# A nanobody against an abortive infection protein from Mycoplasmatota

The site on this abortive infection protein poses a mixed chemical problem. Its helices present nonpolar side chains and a tyrosine beside several lysines and arginines and a few acids. A binder has to cover the greasy surface without burying charges unpaired.

The target, possibly one domain of the protein: MTMTNIEKINEIFIHHQGLITRQDLVDQNIPTWFLTDLVKKGHITRLSRGIYSNRFESFDTYYVFQQTHKRCVFSHQSALYLNHLISKMPLQTEVTVYKGYNSSKINDQIRVYTTEKKYYELGMIEKETQFHHFVKTYDMERTLCDMIKRRNEIDSDILKKAFRSYMKDGSRDIAKLKYYAKELKVIKEIDIILDVLAVYKK

The starting nanobody: QVQLQESGGGLVQAGGSLRLSCAASAALSSIFFMGWYRQAPGKERAAAAAAFDDGFTAAADSVKGRFTISRDNAKNTVYLQMNSLKPEDTAVYYCAALRISPTIKLYWGQGTQVTVSS

Modelled complex:
């Protein structure tokens, strides 16, 4: 290949849906000062330390956040959105870390929950964002349990929509939901809701 | 706390109709689910019809097309219109209501007897 460093950088942006990291340049032996220079010239925007975008109007905020906060798992309303149980991205990004994790470097505009370390990986999956990046989040069933646990802090219309959408979802797994509900100590609440939803699919 | 008062039960001949009512002590818009259950002699209590706060309604297969549930938010009342009644519809009919926030609790009425003679 006889491509210039700028041409290589442009190809990386294309391949990564308009996002590039400093490590992407290091991996291809491209001097990282090119990123500083491109920002200075106004050709790209620095989104956070080591992450850059050539797209000015919209970008994958979930992917960008998790690249710098790898222990934060999207949860609660953010996980409802990623699982398509609600249609709108929540105004405040919501994540979960394990108990004892140092969350002092997390932006205070992010809503941070804690979970017991033994439950941190329960229901953890990867989901593709609408920008075709993969992020760590909780599956539908773990998310519903988390939402029930925090029901007094959540708009009840969101909670109702999530359960109605879940019962219509062809990949729902009631046995898994009950298993997680037992582990997370919300089985009584989950059973009551499931009993009334049993008639929904008629 | 939600209190439910049922009315409208009674004795009716096969092929006849009845309308059950269930008045709630809380606004229906605050109630996620209102439904009718029935318990025939020697049987377990089973769902008959359901009405949700978004307007979705459903009926059990055994009564589909014959029973219709409706809500009157102004009167805080849910109705079960039962048509083309059969002897196998004989049961105690219970109204139930579910609030999902701030607490998740299913509330029950005391029941009303429906008897369908052949």
């Amino acid at each position: 290949m006889t491509m210039t460093n700028i041409e290589k950088i442009n190809e990386i942006f294309i391949h990564h849906q308009g996002l590039i990291t400093r490590q992407d340049l290091v991996d291809q032996n491209i001097p990282t000062w090119f990123l500083t220079d491109l920002v200075k010239k106004g050709h790209i925007t620095r989104l956070s330390r080591g992450i850059y975008s050539n797209r000015f109007e919209s970008f994958d905020t979930y992917y960008v956040f998790q690249q710098t906060h790898k222990r934060c798992v999207f949860s609660h309303q953010s996980a409802l959105y990623l699982n398509h149980l609600i249609s709108k991205m929540p105004l405040q990004t919501e994540v979960t870390v394990y108990k004892g994790y140092n969350s002092s470097k997390i932006n205070d505009q992010i809503r941070v929950y804690t979970t017991e370390k033994k439950y941190y990986e329960l229901g953890m999956i990867e989901k593709e964002t609408q920008f075709h990046h993969f992020v760590k989040t909780y599956d539908m069933e773990r998310t519903l349990c988390d939402m029930i646990k925090r029901r007094n802090e959540i708009d009840s219309d969101i909670l109702k929509k999530a359960f109605r959408s879940y019962m219509k979802d062809g990949s729902r797994d009631i046995a898994k939901l009950k298993y997680y509900a037992k582990e997370l100590k919300v089985i009584k609440e989950i059973d009551i809701i499931l009993d009334v939803l049993a008639v929904y699919k008629k | 706390q939600v209190q439910l008062q049922e009315s409208g039960g009674g004795l009716v001949q096969a092929g006849g109709s009845l309308r059950l009512s269930c008045a709630a002590s809380a606004a229906l818009s605050s109630i996620f689910f209102m439904g009718w259950y029935r318990q025939a002699p020697g049987k377990e209590r089973a769902a008959a019809a359901a009405a949700f706060d978004d307007g979705f309604t459903a009926a059990a297969d055994s009564v589909k097309g014959r029973f219709t549930i409706s809500r009157d938010n102004a009167k805080n009342t849910v109705y079960l219109q039962m048509n083309s009644l059969k002897p196998e519809d004989t049961a105690v009919y219970y109204c139930a209501a579910l609030r999902i926030s701030p607490t998740i609790k299913l509330y029950w009425g005391q029941g009303t007897q429906v008897t369908v003679s052949s």

All structures here are computed, and each mutation's effect is inferred from how a prediction model rates the interface, with nothing measured. Each candidate is built on and compared with the template, the best design so far. Numbering runs sequentially along each chain rather than by an antibody scheme. Residues cited above 140 belong to the target, and the rest to the nanobody.

## L98F and L106W

In CDR3, L98 rests on the target's I193 and V196, while L106 grazes I192 and V196. With both made aromatic, the candidate ranks lower. No reliable binding pose emerges, so crowding by the larger rings is only a guess.

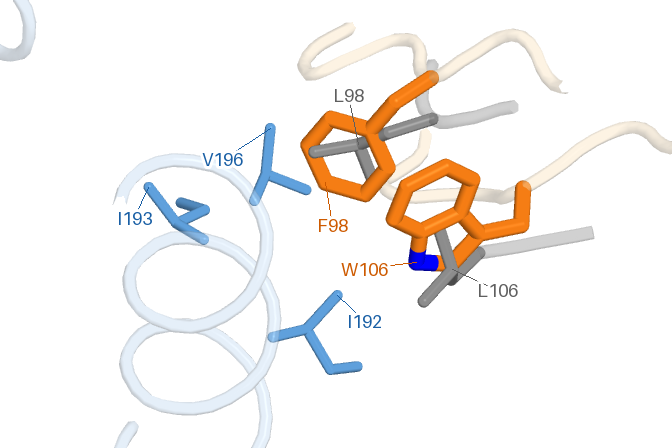
L98F and L106W beside I192, I193 and V196, with old side chains gray, new ones orange and target residues blue. Here and below, any dashes link polar atoms that lie close in one sampled model; the discussion ignores those that don't recur across predictions.

## S101V and L106E

S101 in CDR3 lightly touches R151 and S156, and L106 sits at the edge of I192 and V196. Computed binding goes down, again without a trustworthy pose. A carboxylate may be a poor neighbor for those nonpolar residues, though the valine could also be responsible.

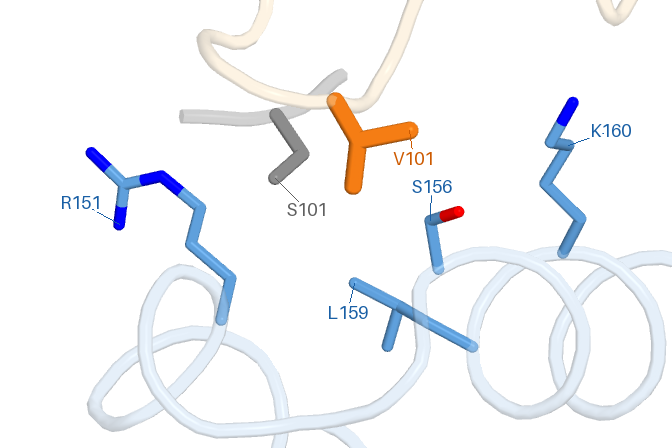
S101V near the target's R151, S156, L159 and K160.

## F32Y and I104M

F32 in CDR1 lies against K160, R164 and L197, and I104 in CDR3 nestles among I148, R151, E189, I192 and I193. The pair is predicted to be severely damaging. The model cannot place the nanobody with confidence, leaving no contacts to show whether the added hydroxyl or the flexible methionine is at fault.

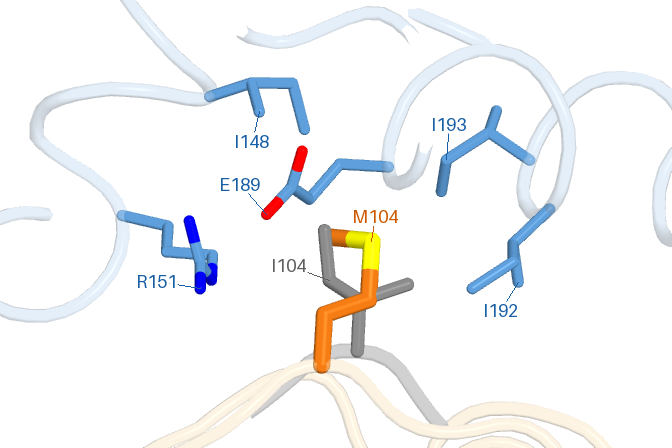
I104M among the target's I148, R151, E189, I192 and I193.

## A50M and F52M

In CDR2, A50 touches V199 and F52 covers L197 and Y200. With methionine at both, the ranking hardly moves. M50 now reaches Y200, M52 turns to R164, and F33 takes over L197. The packing seems to be redistributed with no net gain.

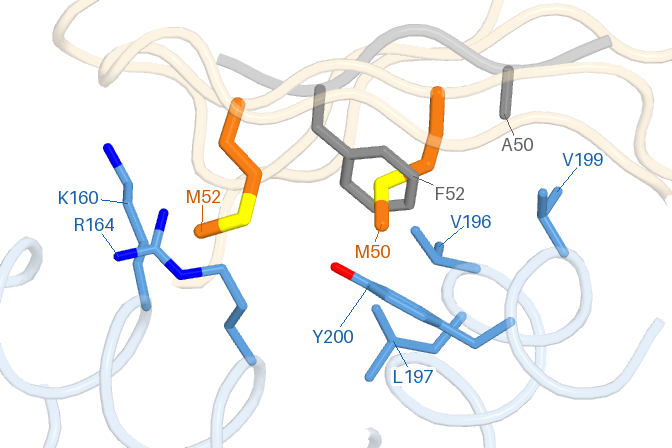
A50M and F52M near the target's R164, L197, V199 and Y200.

## F52I and A58G

The ring of F52, on L197 and Y200, gives way to a branched aliphatic chain, and A58 loses the methyl that meets V199. Computed binding rises sharply, and this candidate becomes the template.

I52 keeps both of the ring's partners and adds K160, while G58 only skims V199 and Y200. Elsewhere, F32 trades L197 for F163, F56 meets R164, and the I31 backbone hydrogen-bonds to K160. Less bulk in CDR2 may let the loops settle more closely, but the credit belongs to the pair.

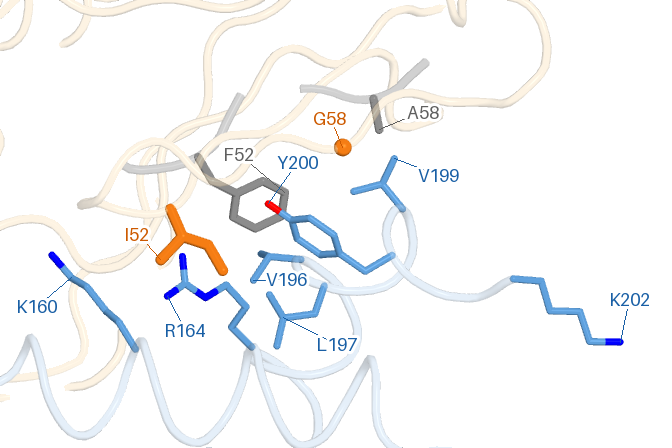
F52I and A58G near the target's K160, L197, V199 and Y200.

## D53V and I100V

D53 in CDR2 forms a salt bridge with K160 but lies near the like-charged D157. I100 in CDR3 contacts L159 and I193, and its backbone bonds to R151. The double valine is a poorer predicted binder. V53 packs against K160 and Y200 with no charge pairing, and V100 retains only the backbone bond. Either loss could explain the drop.

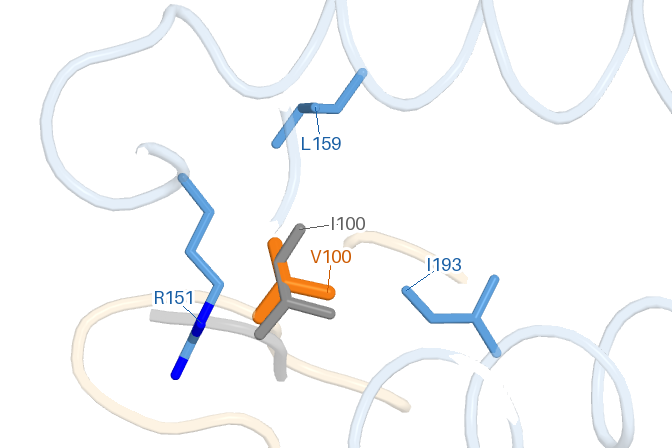
I100V beside the target's R151, L159 and I193.

## G55E and I104V

G55 in CDR2 has no stable partner, and I104 lies against E189, I192 and I193. This combination is predicted to be advantageous and is adopted as the template.

V104 contacts R151, E189 and I192. E55 only brushes R164, while D53 now packs against that arginine and F56 reaches M167. An extra acid plausibly suits this basic region, but so light a contact does not establish the cause.

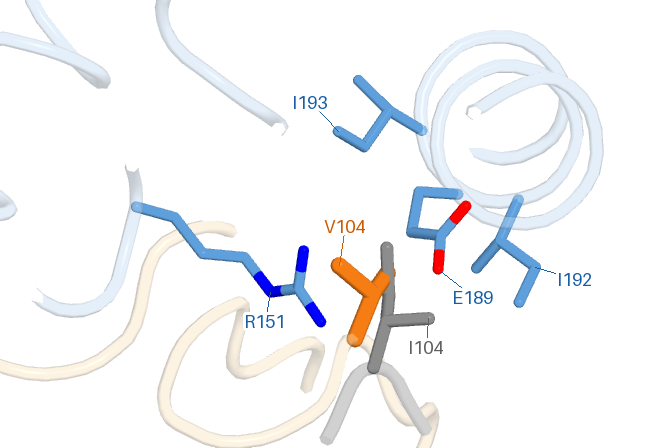
I104V beside the target's R151, E189, I192 and I193.

## F32Y and F56W

F32 now rests on K160 and F163. F56 in CDR2 spans R164, M167, K168 and Y200, with a backbone hydrogen bond to Y200. Enlarging both leaves computed binding about level, so the template stays.

Y32 only skims S156 and K160, and W56 keeps R164 and Y200. CDR1's backbone bonds to K160 disappear, perhaps offset by a new hydrogen bond from framework Y37 to D195. The result casts suspicion on I104M in the earlier F32Y candidate, although the template has since changed.

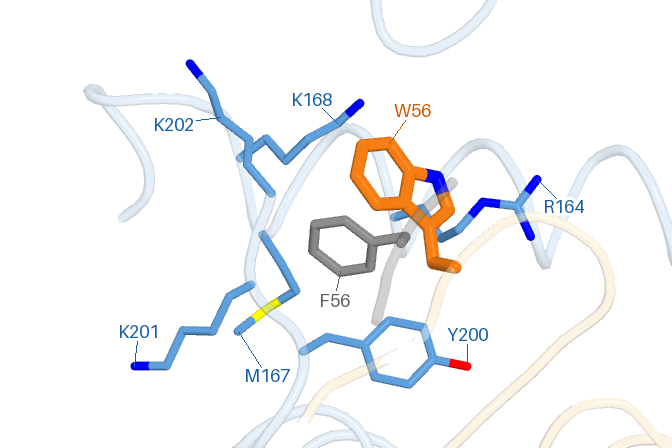
F56W near the target's R164, M167, K168 and Y200.

## S29N and D53N

S29 in CDR1 bonds to K160 through its backbone, and D53 is salt-bridged to R164. With asparagine at both, the design ranks lower. N29 merely grazes S156 and K160, N53 has no lasting contact, and F56 leaves M167. Losing both polar links together is a plausible cause.

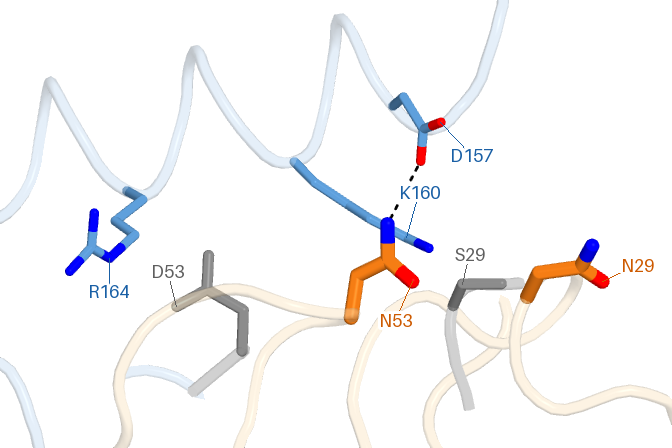
S29N and D53N near the target's D157, K160 and R164.

## F33D and L106T

F33 in CDR1 and L106 both lean on V196. The polar replacements are predicted to be tolerated, with no gain to carry forward. D33 still touches V196 and hydrogen-bonds to Y200, which may compensate for F56 losing its own bond there. T106 keeps only faint contact with I192 and V196.

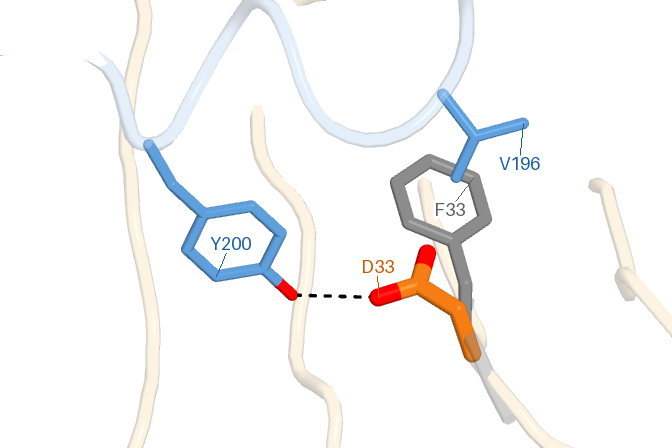
F33D beside the target's V196 and Y200.

## I52V and D53Y

I52 contacts K160, R164, L197 and Y200, and D53 pairs with R164. The candidate ranks alongside the template, which is retained. V52 has no consistent partner, Y53 just reaches K160, and framework A47 picks up V199. The contacts do not explain why so much loss costs so little, but the D53 salt bridge appears dispensable here.

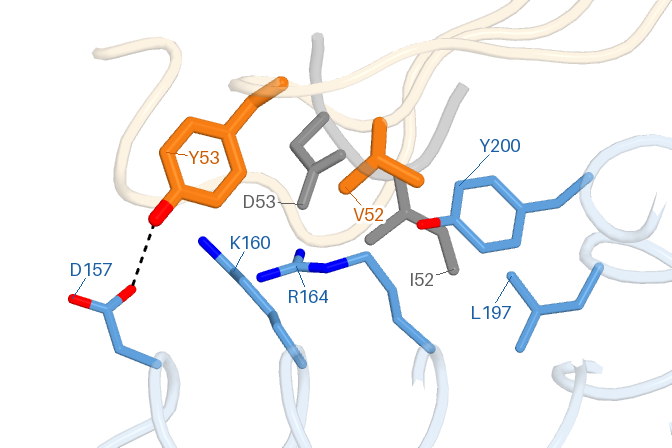
I52V and D53Y near the target's K160, R164, L197 and Y200.

## F56L and T103L

F56 stretches across R164, M167, K168 and Y200, while T103 in CDR3 grazes R151. Two leucines make no real difference to computed binding, and neither is kept. L56 preserves the R164 and Y200 contacts and the backbone bond, and L103 remains peripheral. An aromatic ring at 56 seems optional.

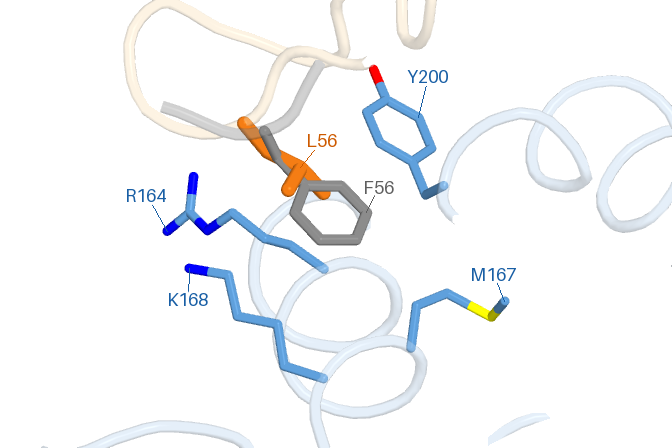
F56L near the target's R164, M167, K168 and Y200.

## T57I and P102S

T57 in CDR2 makes slight contact with Y200, and the backbone of P102 in CDR3 hydrogen-bonds to R151 and N152. The result is a better predicted binder and the new template.

I57 lies against V199 and Y200, and S102 preserves both backbone bonds. E55 gains a salt bridge to K168 and D53 one to K160, while I52 leaves L197. Better nonpolar cover by I57 is a likely contributor, though a more flexible CDR3 may also help.

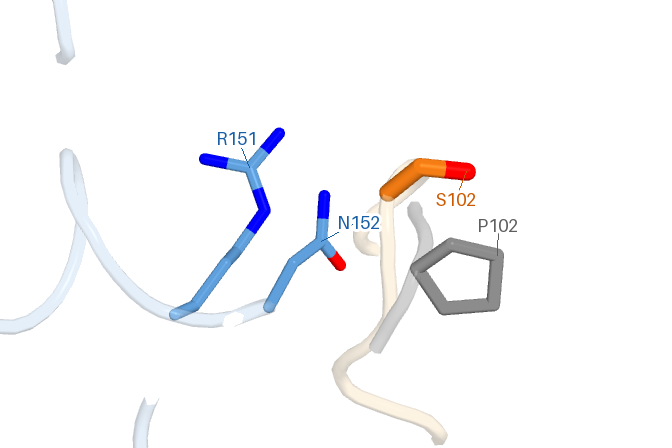
P102S beside the target's R151 and N152.

## I52T and I57D

I52 now lies along K160 and R164, and I57 covers V199 and Y200. Making both polar sends computed binding down. T52 scarcely reaches R164, D57 finds no steady partner, and the salt bridge from E55 to K168 is lost. An aspartate is probably ill suited to the nonpolar surface that I57 covers, although T52 may share the cost.

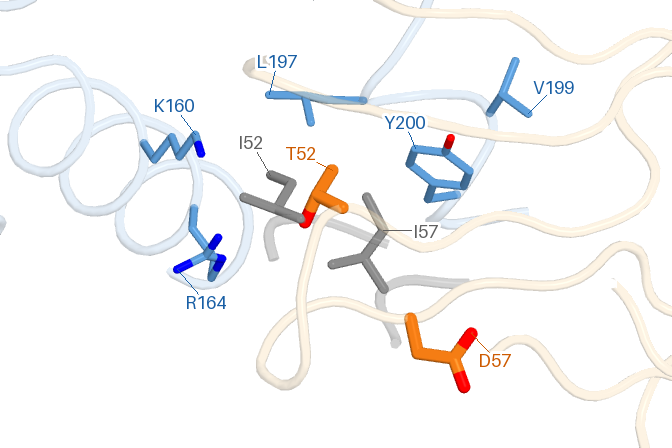
I52T and I57D near the target's K160, R164, V199 and Y200.

## I52Y and L98I

I52, on K160 and R164, becomes aromatic, and L98, on I193, becomes branched nearer its backbone. This candidate ranks far lower. Y52 keeps only R164. I98 spreads across I192, I193 and V196, but I57 loses V199 and I100 loses I193. The new shapes may displace neighboring residues, so broader contact at one position need not help the whole interface.

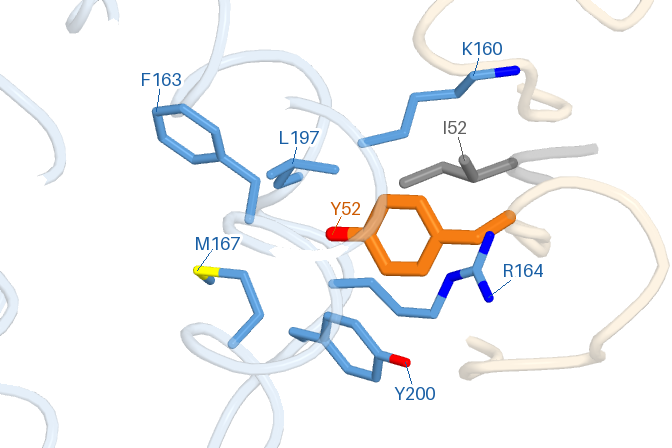
I52Y near the target's K160, R164, L197 and Y200.

## The resulting design

The best design carries F52I, G55E, T57I, A58G, P102S and I104V. It is a far better predicted binder than the start, with a confidently modelled interface.

Its sequence: QVQLQESGGGLVQAGGSLRLSCAASAALSSIFFMGWYRQAPGKERAAAAAAIDDEFIGAADSVKGRFTISRDNAKNTVYLQMNSLKPEDTAVYYCAALRISSTVKLYWGQGTQVTVSS

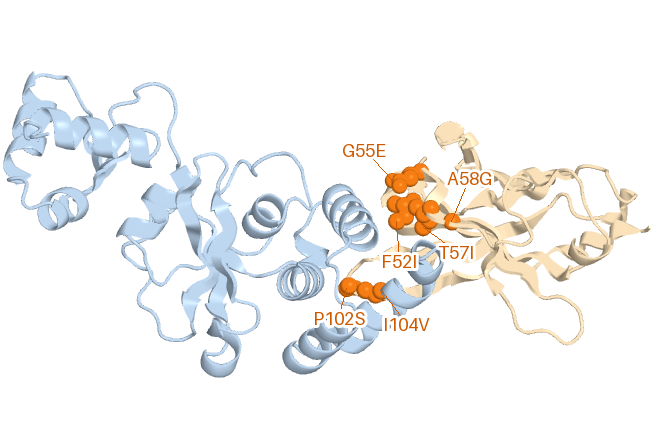
The final complex, with the target pale blue, the nanobody pale orange and side chains that differ from the start as orange spheres.

## What this target wants from a binder

The predictions favor medium-sized aliphatic side chains at the main packing positions: I57 on V199 and Y200, L98 and I100 on I193, and V104 among R151, E189, I192 and I193. I52 and F32 lie against K160, whose long side chain offers a nonpolar surface as well as a charge, and F32 also covers L159 and F163. Position 52 does best as isoleucine with glycine at 58, though methionine and valine appear in tolerated pairs.

The favored design meets the basic residues K160, R164 and K168 with acids at 53 and 55, although D53 is not always needed. Backbone hydrogen bonds supply further anchors, from S29 and I31 to K160 and from S101 and S102 to R151, with S102 also reaching N152. Positions 33, 56 and 103 appear more forgiving.

The predictions argue against tyrosine or threonine at 52, aspartate at 57, phenylalanine or isoleucine at 98, valine at 100 or 101, methionine at 104, and tryptophan or glutamate at 106. They also disfavor asparagine at 29 and 53, and valine at 53. Every mutation was assessed as half of a pair, so these preferences remain provisional for any single position.